# Mutating a minibinder against a bacterial ABC transporter domain

The target was a bacterial ABC transporter domain-containing protein.

Target sequence: MKNKNSNTKIQLKSISKYFKVEGRNKLVLDRVSFDVKEGELVGIVGPSGCGKSTLLNIIAGLIEQDKGAVKISAIPWEKRLGRISYMQQKDLLFPWRSVLDNAILGLEINGMFRDDARQKAIGIIDTFGLRGFENQYPFTLSGGMRQRLAFLRTVLLDQDILLLDEPFGALDNFTRVKMREWLQSLWESFNKTIILVTHDIDEALFLSDRVYVFSKRPGRIALEQVVNLKRPRDRKIVISQRFMKMKKRLLERLFYE

Starting binder sequence: MSEEEKRRKLIDEIADEILEFVFRNSGIRPPKRPSEFRKLASSDNPREAELAKRALRILLKDVAETEPELREEAEEILESLEE

Predicted starting complex, target first:
Amino acid sequence: MKNKNSNTKIQLKSISKYFKVEGRNKLVLDRVSFDVKEGELVGIVGPSGCGKSTLLNIIAGLIEQDKGAVKISAIPWEKRLGRISYMQQKDLLFPWRSVLDNAILGLEINGMFRDDARQKAIGIIDTFGLRGFENQYPFTLSGGMRQRLAFLRTVLLDQDILLLDEPFGALDNFTRVKMREWLQSLWESFNKTIILVTHDIDEALFLSDRVYVFSKRPGRIALEQVVNLKRPRDRKIVISQRFMKMKKRLLERLFYE
Amino acid sequence: MSEEEKRRKLIDEIADEILEFVFRNSGIRPPKRPSEFRKLASSDNPREAELAKRALRILLKDVAETEPELREEAEEILESLEE
Repeated sequence: MKNKNSNTKIQLKSISKYFKVEGRNKLVLDRVSFDVKEGELVGIVGPSGCGKSTLLNIIAGLIEQDKGAVKISAIPWEKRLGRISYMQQKDLLFPWRSVLDNAILGLEINGMFRDDARQKAIGIIDTFGLRGFENQYPFTLSGGMRQRLAFLRTVLLDQDILLLDEPFGALDNFTRVKMREWLQSLWESFNKTIILVTHDIDEALFLSDRVYVFSKRPGRIALEQVVNLKRPRDRKIVISQRFMKMKKRLLERLFYE
Repeated sequence: MSEEEKRRKLIDEIADEILEFVFRNSGIRPPKRPSEFRKLASSDNPREAELAKRALRILLKDVAETEPELREEAEEILESLEE
């Protein structure tokens, strides 16, 4: 399917955000503008503390920007309920709930009866590599399995837009490579619009259609890189000349920040 | 740490988890403090109020079943949501 270029799904126009620190207004985001098309995966990289999580919180409606505008599709904001899923680095799994019952929490909160929610989760749990673990508890799972459970919980909400904030940041390098390949397969199956925040340039280039480099605080868009790599991508792509050229460009820009 | 302080800390932790999951996945603006989550359950916005109450009921019921020391406080909070 190659129709990712028609409709703007998320639009940011000149987003600025301040926070008060010791009586001073400190600028964290400075006139950030970009868009995300329907079905597109856009990556964001940048120095620690540059405002990437603040930006995701603004898009999700968890914080209000001080200047500029956020538009999410052509639909008024009050009709956006159920259209944004947000997955942060911490898996937020409840230790007293089983794998299955962790997965269905969002469905229950939205009013689905527990047994119906469980059946829905069972119907797709194998895609997440969790078949046979339904009645086990989070402490029995590896880090990668815990992250796949957090993804299952998120996907079960069936939202159009997915915000990922360092989703693999707590995992070792080997597991991260496996999780990227797995996420690509999952994403191709579900046709979501995604914004991915990561510190890992390989991750950003491997997963994304476009990558934005943010400056150091206050965060600005320093660079936009279109990722012209055929999908599906395999792990060998990271040593290809095209990939390495883009990686060099992003690294050089990040070094000046 | 006193038993009352441990209970308050647990309830605050439950509120934090509810905030992170519910608000991040619903696009509803969270209160600035987890302890103010009860105010969201009384919001004039019917969708916000219903989501907050349902989330609290589910999670507090789990606490009441798994943490006997906190059952009374969890049940007290649950009763206040029925108003």

All structures were computed models, and the binding outcomes were predicted from them rather than measured.

## Helix 1, the adjoining loop and helix 3

Step 1 combined R24Y in helix 1, P30L in the following loop and D62E in helix 3. The modeled complex suggested much tighter binding than for the starting design, and this variant became the template for further mutations. Binder Arg24 had hydrogen-bonded to target Asn57, Tyr86 and Gln88. Tyrosine kept the Gln88 bond and extended the packing to target Leu92. Binder Glu62, longer than aspartate, retained target Trp96 and Arg97 and added a salt bridge to Arg114. Binder Leu30 made no lasting contact yet. No single mutation could be credited.

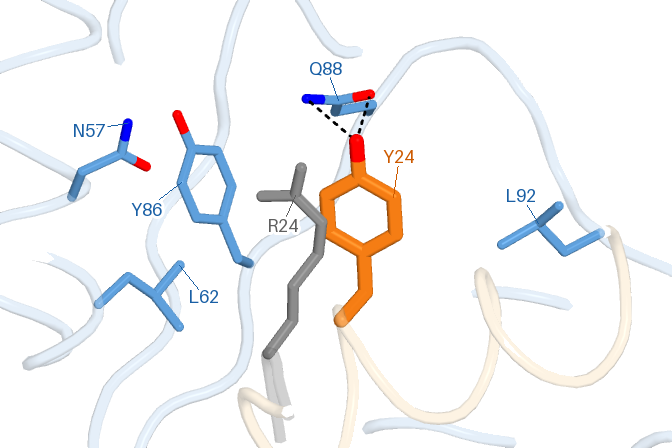
R24Y, with the old side chain in gray, the new one in orange and target residues, including Asn57, Tyr86, Gln88 and Leu92, in blue. Throughout, dashed lines are the polar contacts of just the one model drawn; the description keeps to bonds found in a majority of the models.

Step 2 introduced E17P and F21S in helix 1 and L59E in helix 3. The set was flagged as probably binding far more loosely than the template. It could not be placed reliably on the target, so its contacts were unknown. Proline may have disrupted the helix, and glutamate put a charge where binder Leu59 had met target Phe94, Trp96, Arg97 and Leu105, a mostly nonpolar patch.

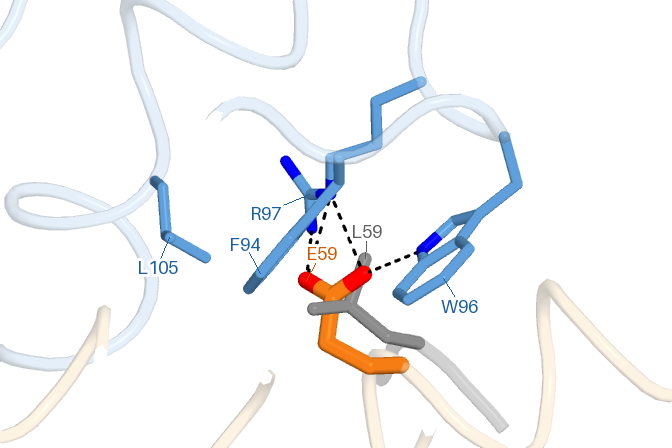
L59E beside target Phe94, Trp96, Arg97 and Leu105.

Step 3 made S26L at the end of helix 1. Relative to the template it was likely beneficial for binding, and it was carried forward. The serine had only grazed target Leu81 and Gly82, whereas leucine rested against target Ile109 and Leu157. Covering these hydrophobic side chains may have helped, though the gain could also have come from removing serine, a poor helix former. Binder Tyr24 lost its hydrogen bond to target Gln88.

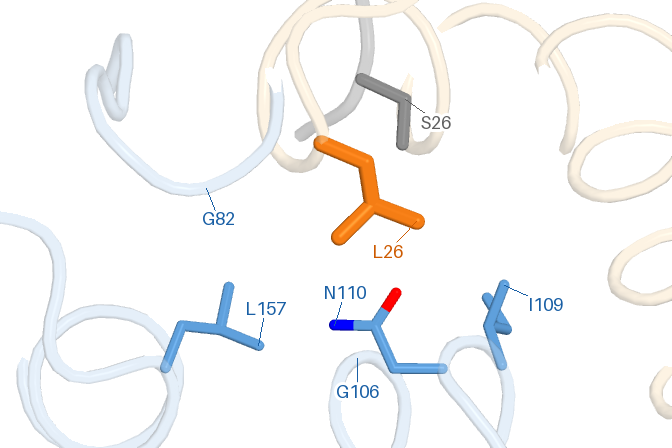
S26L with target Gly82, Gly106, Ile109, Asn110 and Leu157.

Step 4 was F23A, also in helix 1. The model suggested that it tightened binding, and it joined the template. Phenylalanine had leaned on target Leu62, which alanine hardly reached. Meanwhile binder Glu17 gained contact with target Leu92, and binder Phe21 and Leu26 with target Gly106. Removing the ring plausibly let the rest of the helix settle closer.

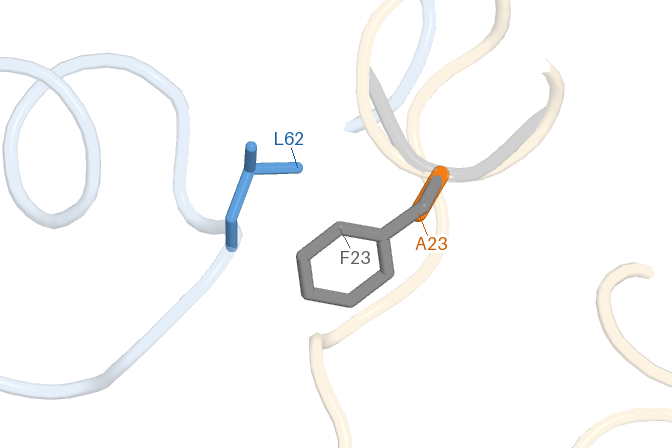
F23A next to target Leu62.

## Around target Leu92 and Phe94

Step 5, I18F in helix 1, was flagged as probably binding much more weakly than the template and was dropped. Isoleucine had contacted target Phe94, and phenylalanine also reached Leu105 and Ile109. However, binder Phe21 lost target Phe94, binder Arg29 left target Leu81, and the backbone hydrogen bond between binder Leu30 and target Leu62 disappeared. The larger side chain seemed to win its contacts by displacing others.

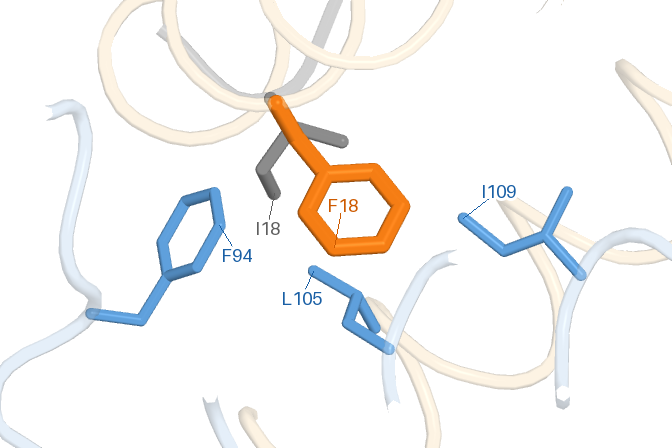
I18F with target Phe94, Leu105 and Ile109.

Step 6 tested F21S alone. It was likely neutral for binding, and the template kept Phe21. That ring had touched target Phe94, Leu105, Gly106, Ile109 and Arg153, while serine met only Leu92 and Phe94. The contacts did not explain why so much packing was dispensable. The result hinted that E17P or L59E mattered more in step 2, although the template had since changed.

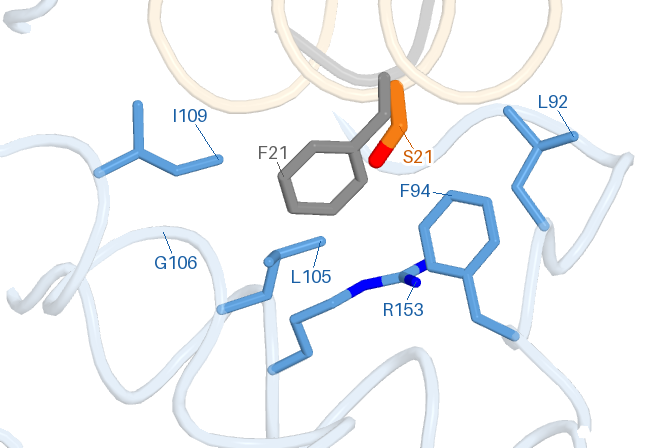
F21S among target Leu92, Phe94, Leu105, Ile109 and Arg153.

Step 7 joined E17F in helix 1 with E48W and V63L in helix 3. The modeled complex pointed to far looser binding, so the template stood. Binder Phe17 spread from target Leu92 onto Lys90 and Phe94, binder Trp48 found no stable partner, and binder Leu63 stayed on target Trp96 as valine had. The hydrogen bonds from binder Glu20 to target Gln88 and from binder Leu30 to target Leu62 were lost. Added bulk may have shifted the binder, but no mutation was isolated.

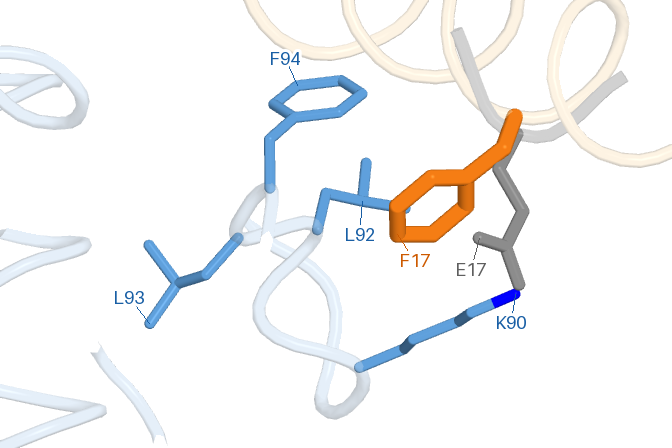
E17F beside target Lys90, Leu92, Leu93 and Phe94.

Step 8, E17N, was flagged as probably binding less tightly than the template and was not kept. Asparagine preserved the contact with target Leu92 and hydrogen-bonded to Lys90. Hydrogen bonds also formed to target Ser85 and Tyr86, but binder Arg29 left target Leu81 and binder Leu30 lost its backbone bond. Glutamate's negative charge may have suited the nearby target lysine better than a neutral amide did.

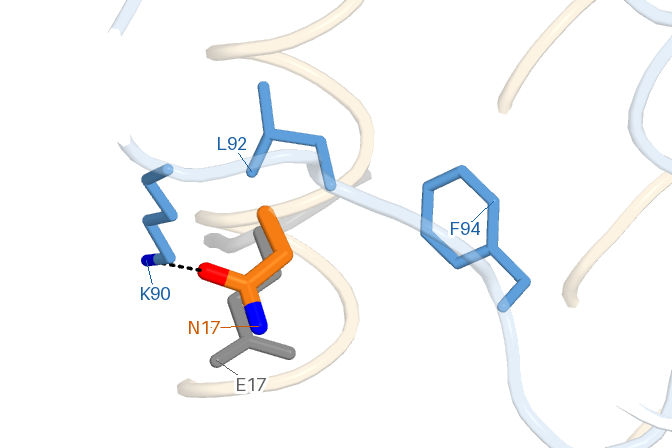
E17N with target Lys90, Leu92 and Phe94.

## Around target Leu62, Leu81 and Gln88

Step 9 combined I28H in the loop with R47F and L51F in helix 3. Together they were likely very detrimental to binding, and the template was retained. Unlike isoleucine, binder His28 hydrogen-bonded to the backbone of target Arg80. Binder Phe51 added target Leu81 to the existing Ile109 contact, while binder Phe47 engaged nothing consistently. Binder Arg29 again lost target Leu81, and binder Leu30 its backbone bond, suggesting that one or more of the new rings disturbed the loop.

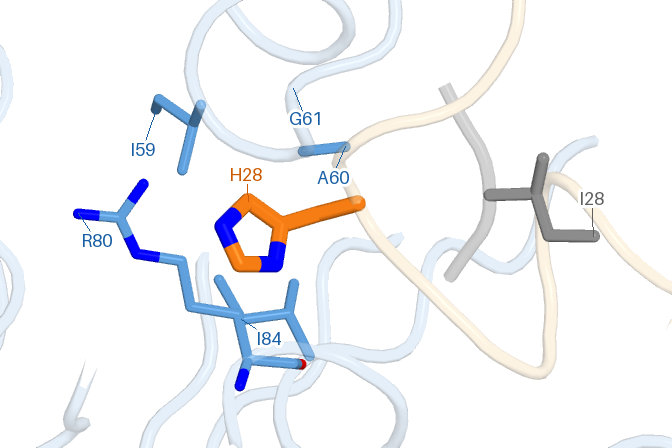
I28H, with the old binder overlaid on the new pose, near target Ile59, Gly61, Arg80 and Ile84.

Step 10 made Y24I in helix 1. The model suggested looser binding than the template's, so tyrosine stayed. Its ring had lain against target Leu62, Tyr86 and Gln88, but isoleucine reached only Gln88. Binder Glu20 also lost its hydrogen bond to that glutamine. A short, branched side chain apparently could not span this surface.

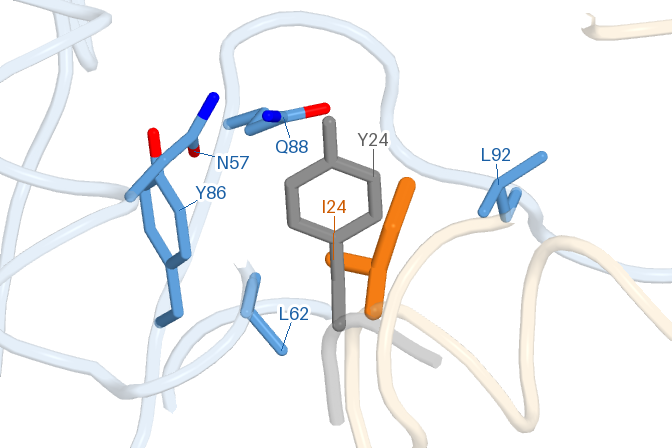
Y24I with target Asn57, Leu62, Tyr86, Gln88 and Leu92.

Step 11, E20N, one helical turn earlier, was flagged as probably weakening binding and was set aside. Glutamate had formed a hydrogen bond to target Gln88 and a salt bridge to Lys90 while lying against Leu92. The shorter, uncharged asparagine merely brushed Leu92. Binder Glu17 took over the bridge to target Lys90, seemingly without making up the loss, so both reach and charge may have mattered at position 20.

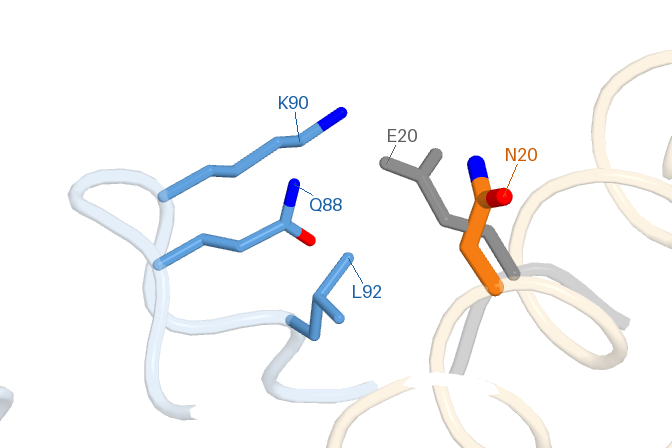
E20N beside target Gln88, Lys90 and Leu92.

Step 12 was A23L in helix 1. Relative to the template it was likely very harmful to binding, and alanine remained. Leucine restored packing against target Leu62, but binder Glu17 came away from target Leu92 and binder Arg29 from target Leu81. This mirrored step 4: both larger residues touched target Leu62 and both fared worse than alanine, as if bulk here propped the interface open.

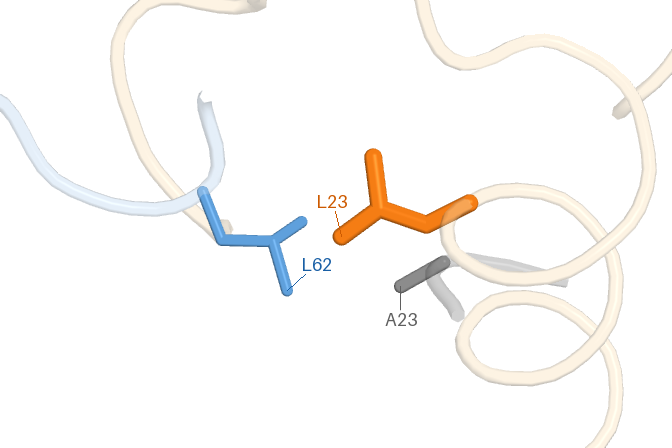
A23L next to target Leu62.

## Around target Trp96, Leu105 and Ile109

Step 13 put F21E in helix 1 alongside R47S and L51W in helix 3. Modeling suggested much looser binding than the template's, and none was kept. No dependable bound arrangement emerged. Binder Phe21 and Leu51 had both contacted target Ile109, so a buried charge or an oversized ring near that residue were possible causes, but their effects could not be separated from that of R47S.

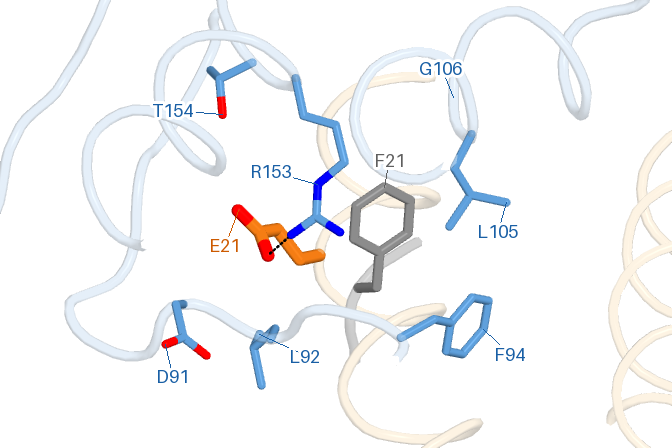
F21E among target Leu92, Phe94, Leu105, Gly106 and Arg153.

Step 14 combined F21H, the loop mutation I28A and the reversion E62D. The set was flagged as probably far weaker in binding than the template and was discarded. Binder His21 kept target Phe94, Leu105 and Arg153 but lost Gly106 and Ile109. Binder Asp62 kept its salt bridges but lost the hydrogen bond to target Trp96. Binder Ala28 remained peripheral, while binder Leu30 lost its backbone bond. Since serine had been tolerated at position 21, reduced packing there seemed an insufficient explanation.

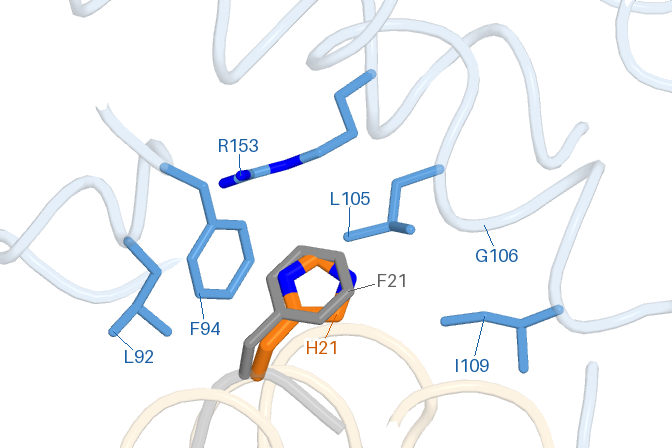
F21H with target Phe94, Leu105, Gly106, Ile109 and Arg153.

Step 15 introduced G27F in the loop and E62V and V63W in helix 3. They were likely strongly detrimental to binding, and the template stood. The model gave no trustworthy placement from which to read contacts. Valine could not have reproduced binder Glu62's polar bonds to target Trp96, Arg97 and Arg114. Replacing glycine may also have strained the loop, and the new tryptophan may have crowded target Trp96.

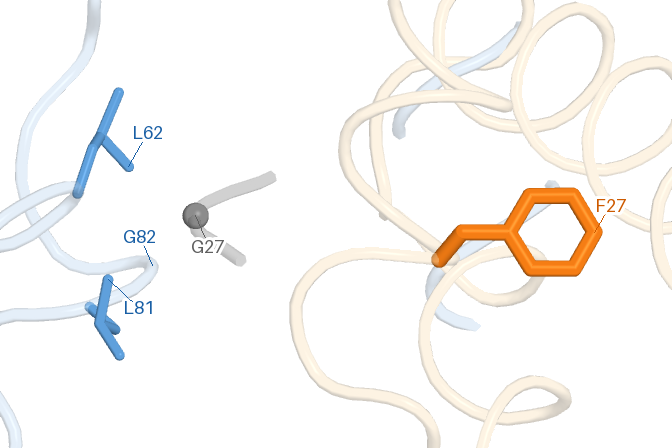
G27F, with the variant overlaid on the earlier design's pose, near target Leu62, Leu81 and Gly82.

Step 16 made L26A in helix 1. The modeled complex suggested essentially unchanged binding, and the template kept leucine. That side chain had contacted target Gly106, Ile109 and Leu157, whereas alanine only skimmed Gly82, Ile109 and Asn110. Binder Phe21 gained contact with target Leu92. Leucine's packing thus appeared dispensable, and the gain in step 3 may have owed more to replacing serine with a nonpolar, helix-favoring residue.

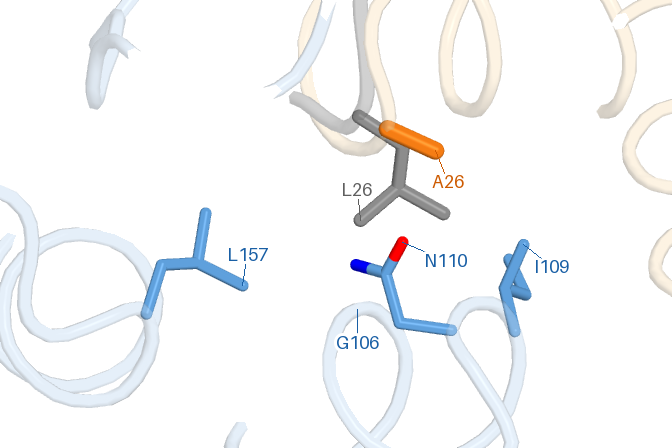
L26A beside target Gly106, Ile109, Asn110 and Leu157.

## The whole interface

The best design was the template from step 4, carrying F23A, R24Y, S26L, P30L and D62E. It was predicted to bind far more tightly than the starting design, with a confidently modeled interface.

Final binder sequence: MSEEEKRRKLIDEIADEILEFVAYNLGIRLPKRPSEFRKLASSDNPREAELAKRALRILLKEVAETEPELREEAEEILESLEE

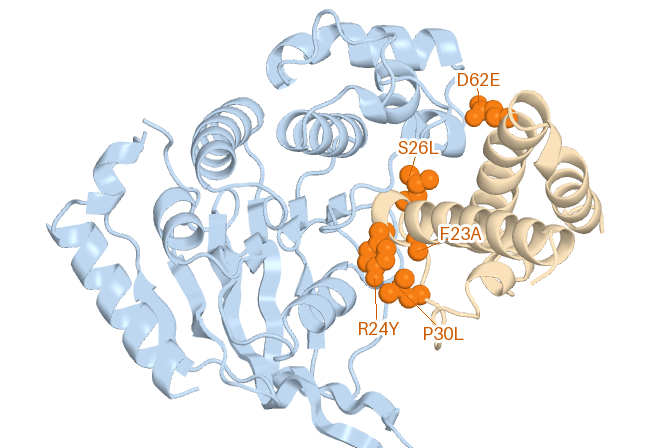
The final complex, with the target in pale blue, the binder in pale orange and side chains that differ from the start as orange spheres.

The predictions favored a binder that covered target Phe94, Trp96, Leu105 and Ile109 with nonpolar side chains, including binder Ile18, Leu51, Ile58 and Leu59, although only Ile18 of these was tested alone. Around that patch they favored glutamate at binder position 20, facing target Gln88 and Lys90, and glutamate over asparagine at 17. Tyrosine was preferred to isoleucine at 24, against target Tyr86. Binder Glu62 suited target Trp96, Arg97 and Arg114, though it was only ever changed alongside other residues.

The models also preferred a small alanine at binder position 23 and accepted leucine or alanine at 26. Position 21 tolerated serine despite phenylalanine's broad contacts. They disfavored extra bulk at 18 or 23 and asparagine in place of Glu20. Weaker predicted binding also repeatedly accompanied loss of the loop's hold, through binder Arg29 and Leu30, on target Leu81 and Leu62, even when the mutated residue gained contacts of its own.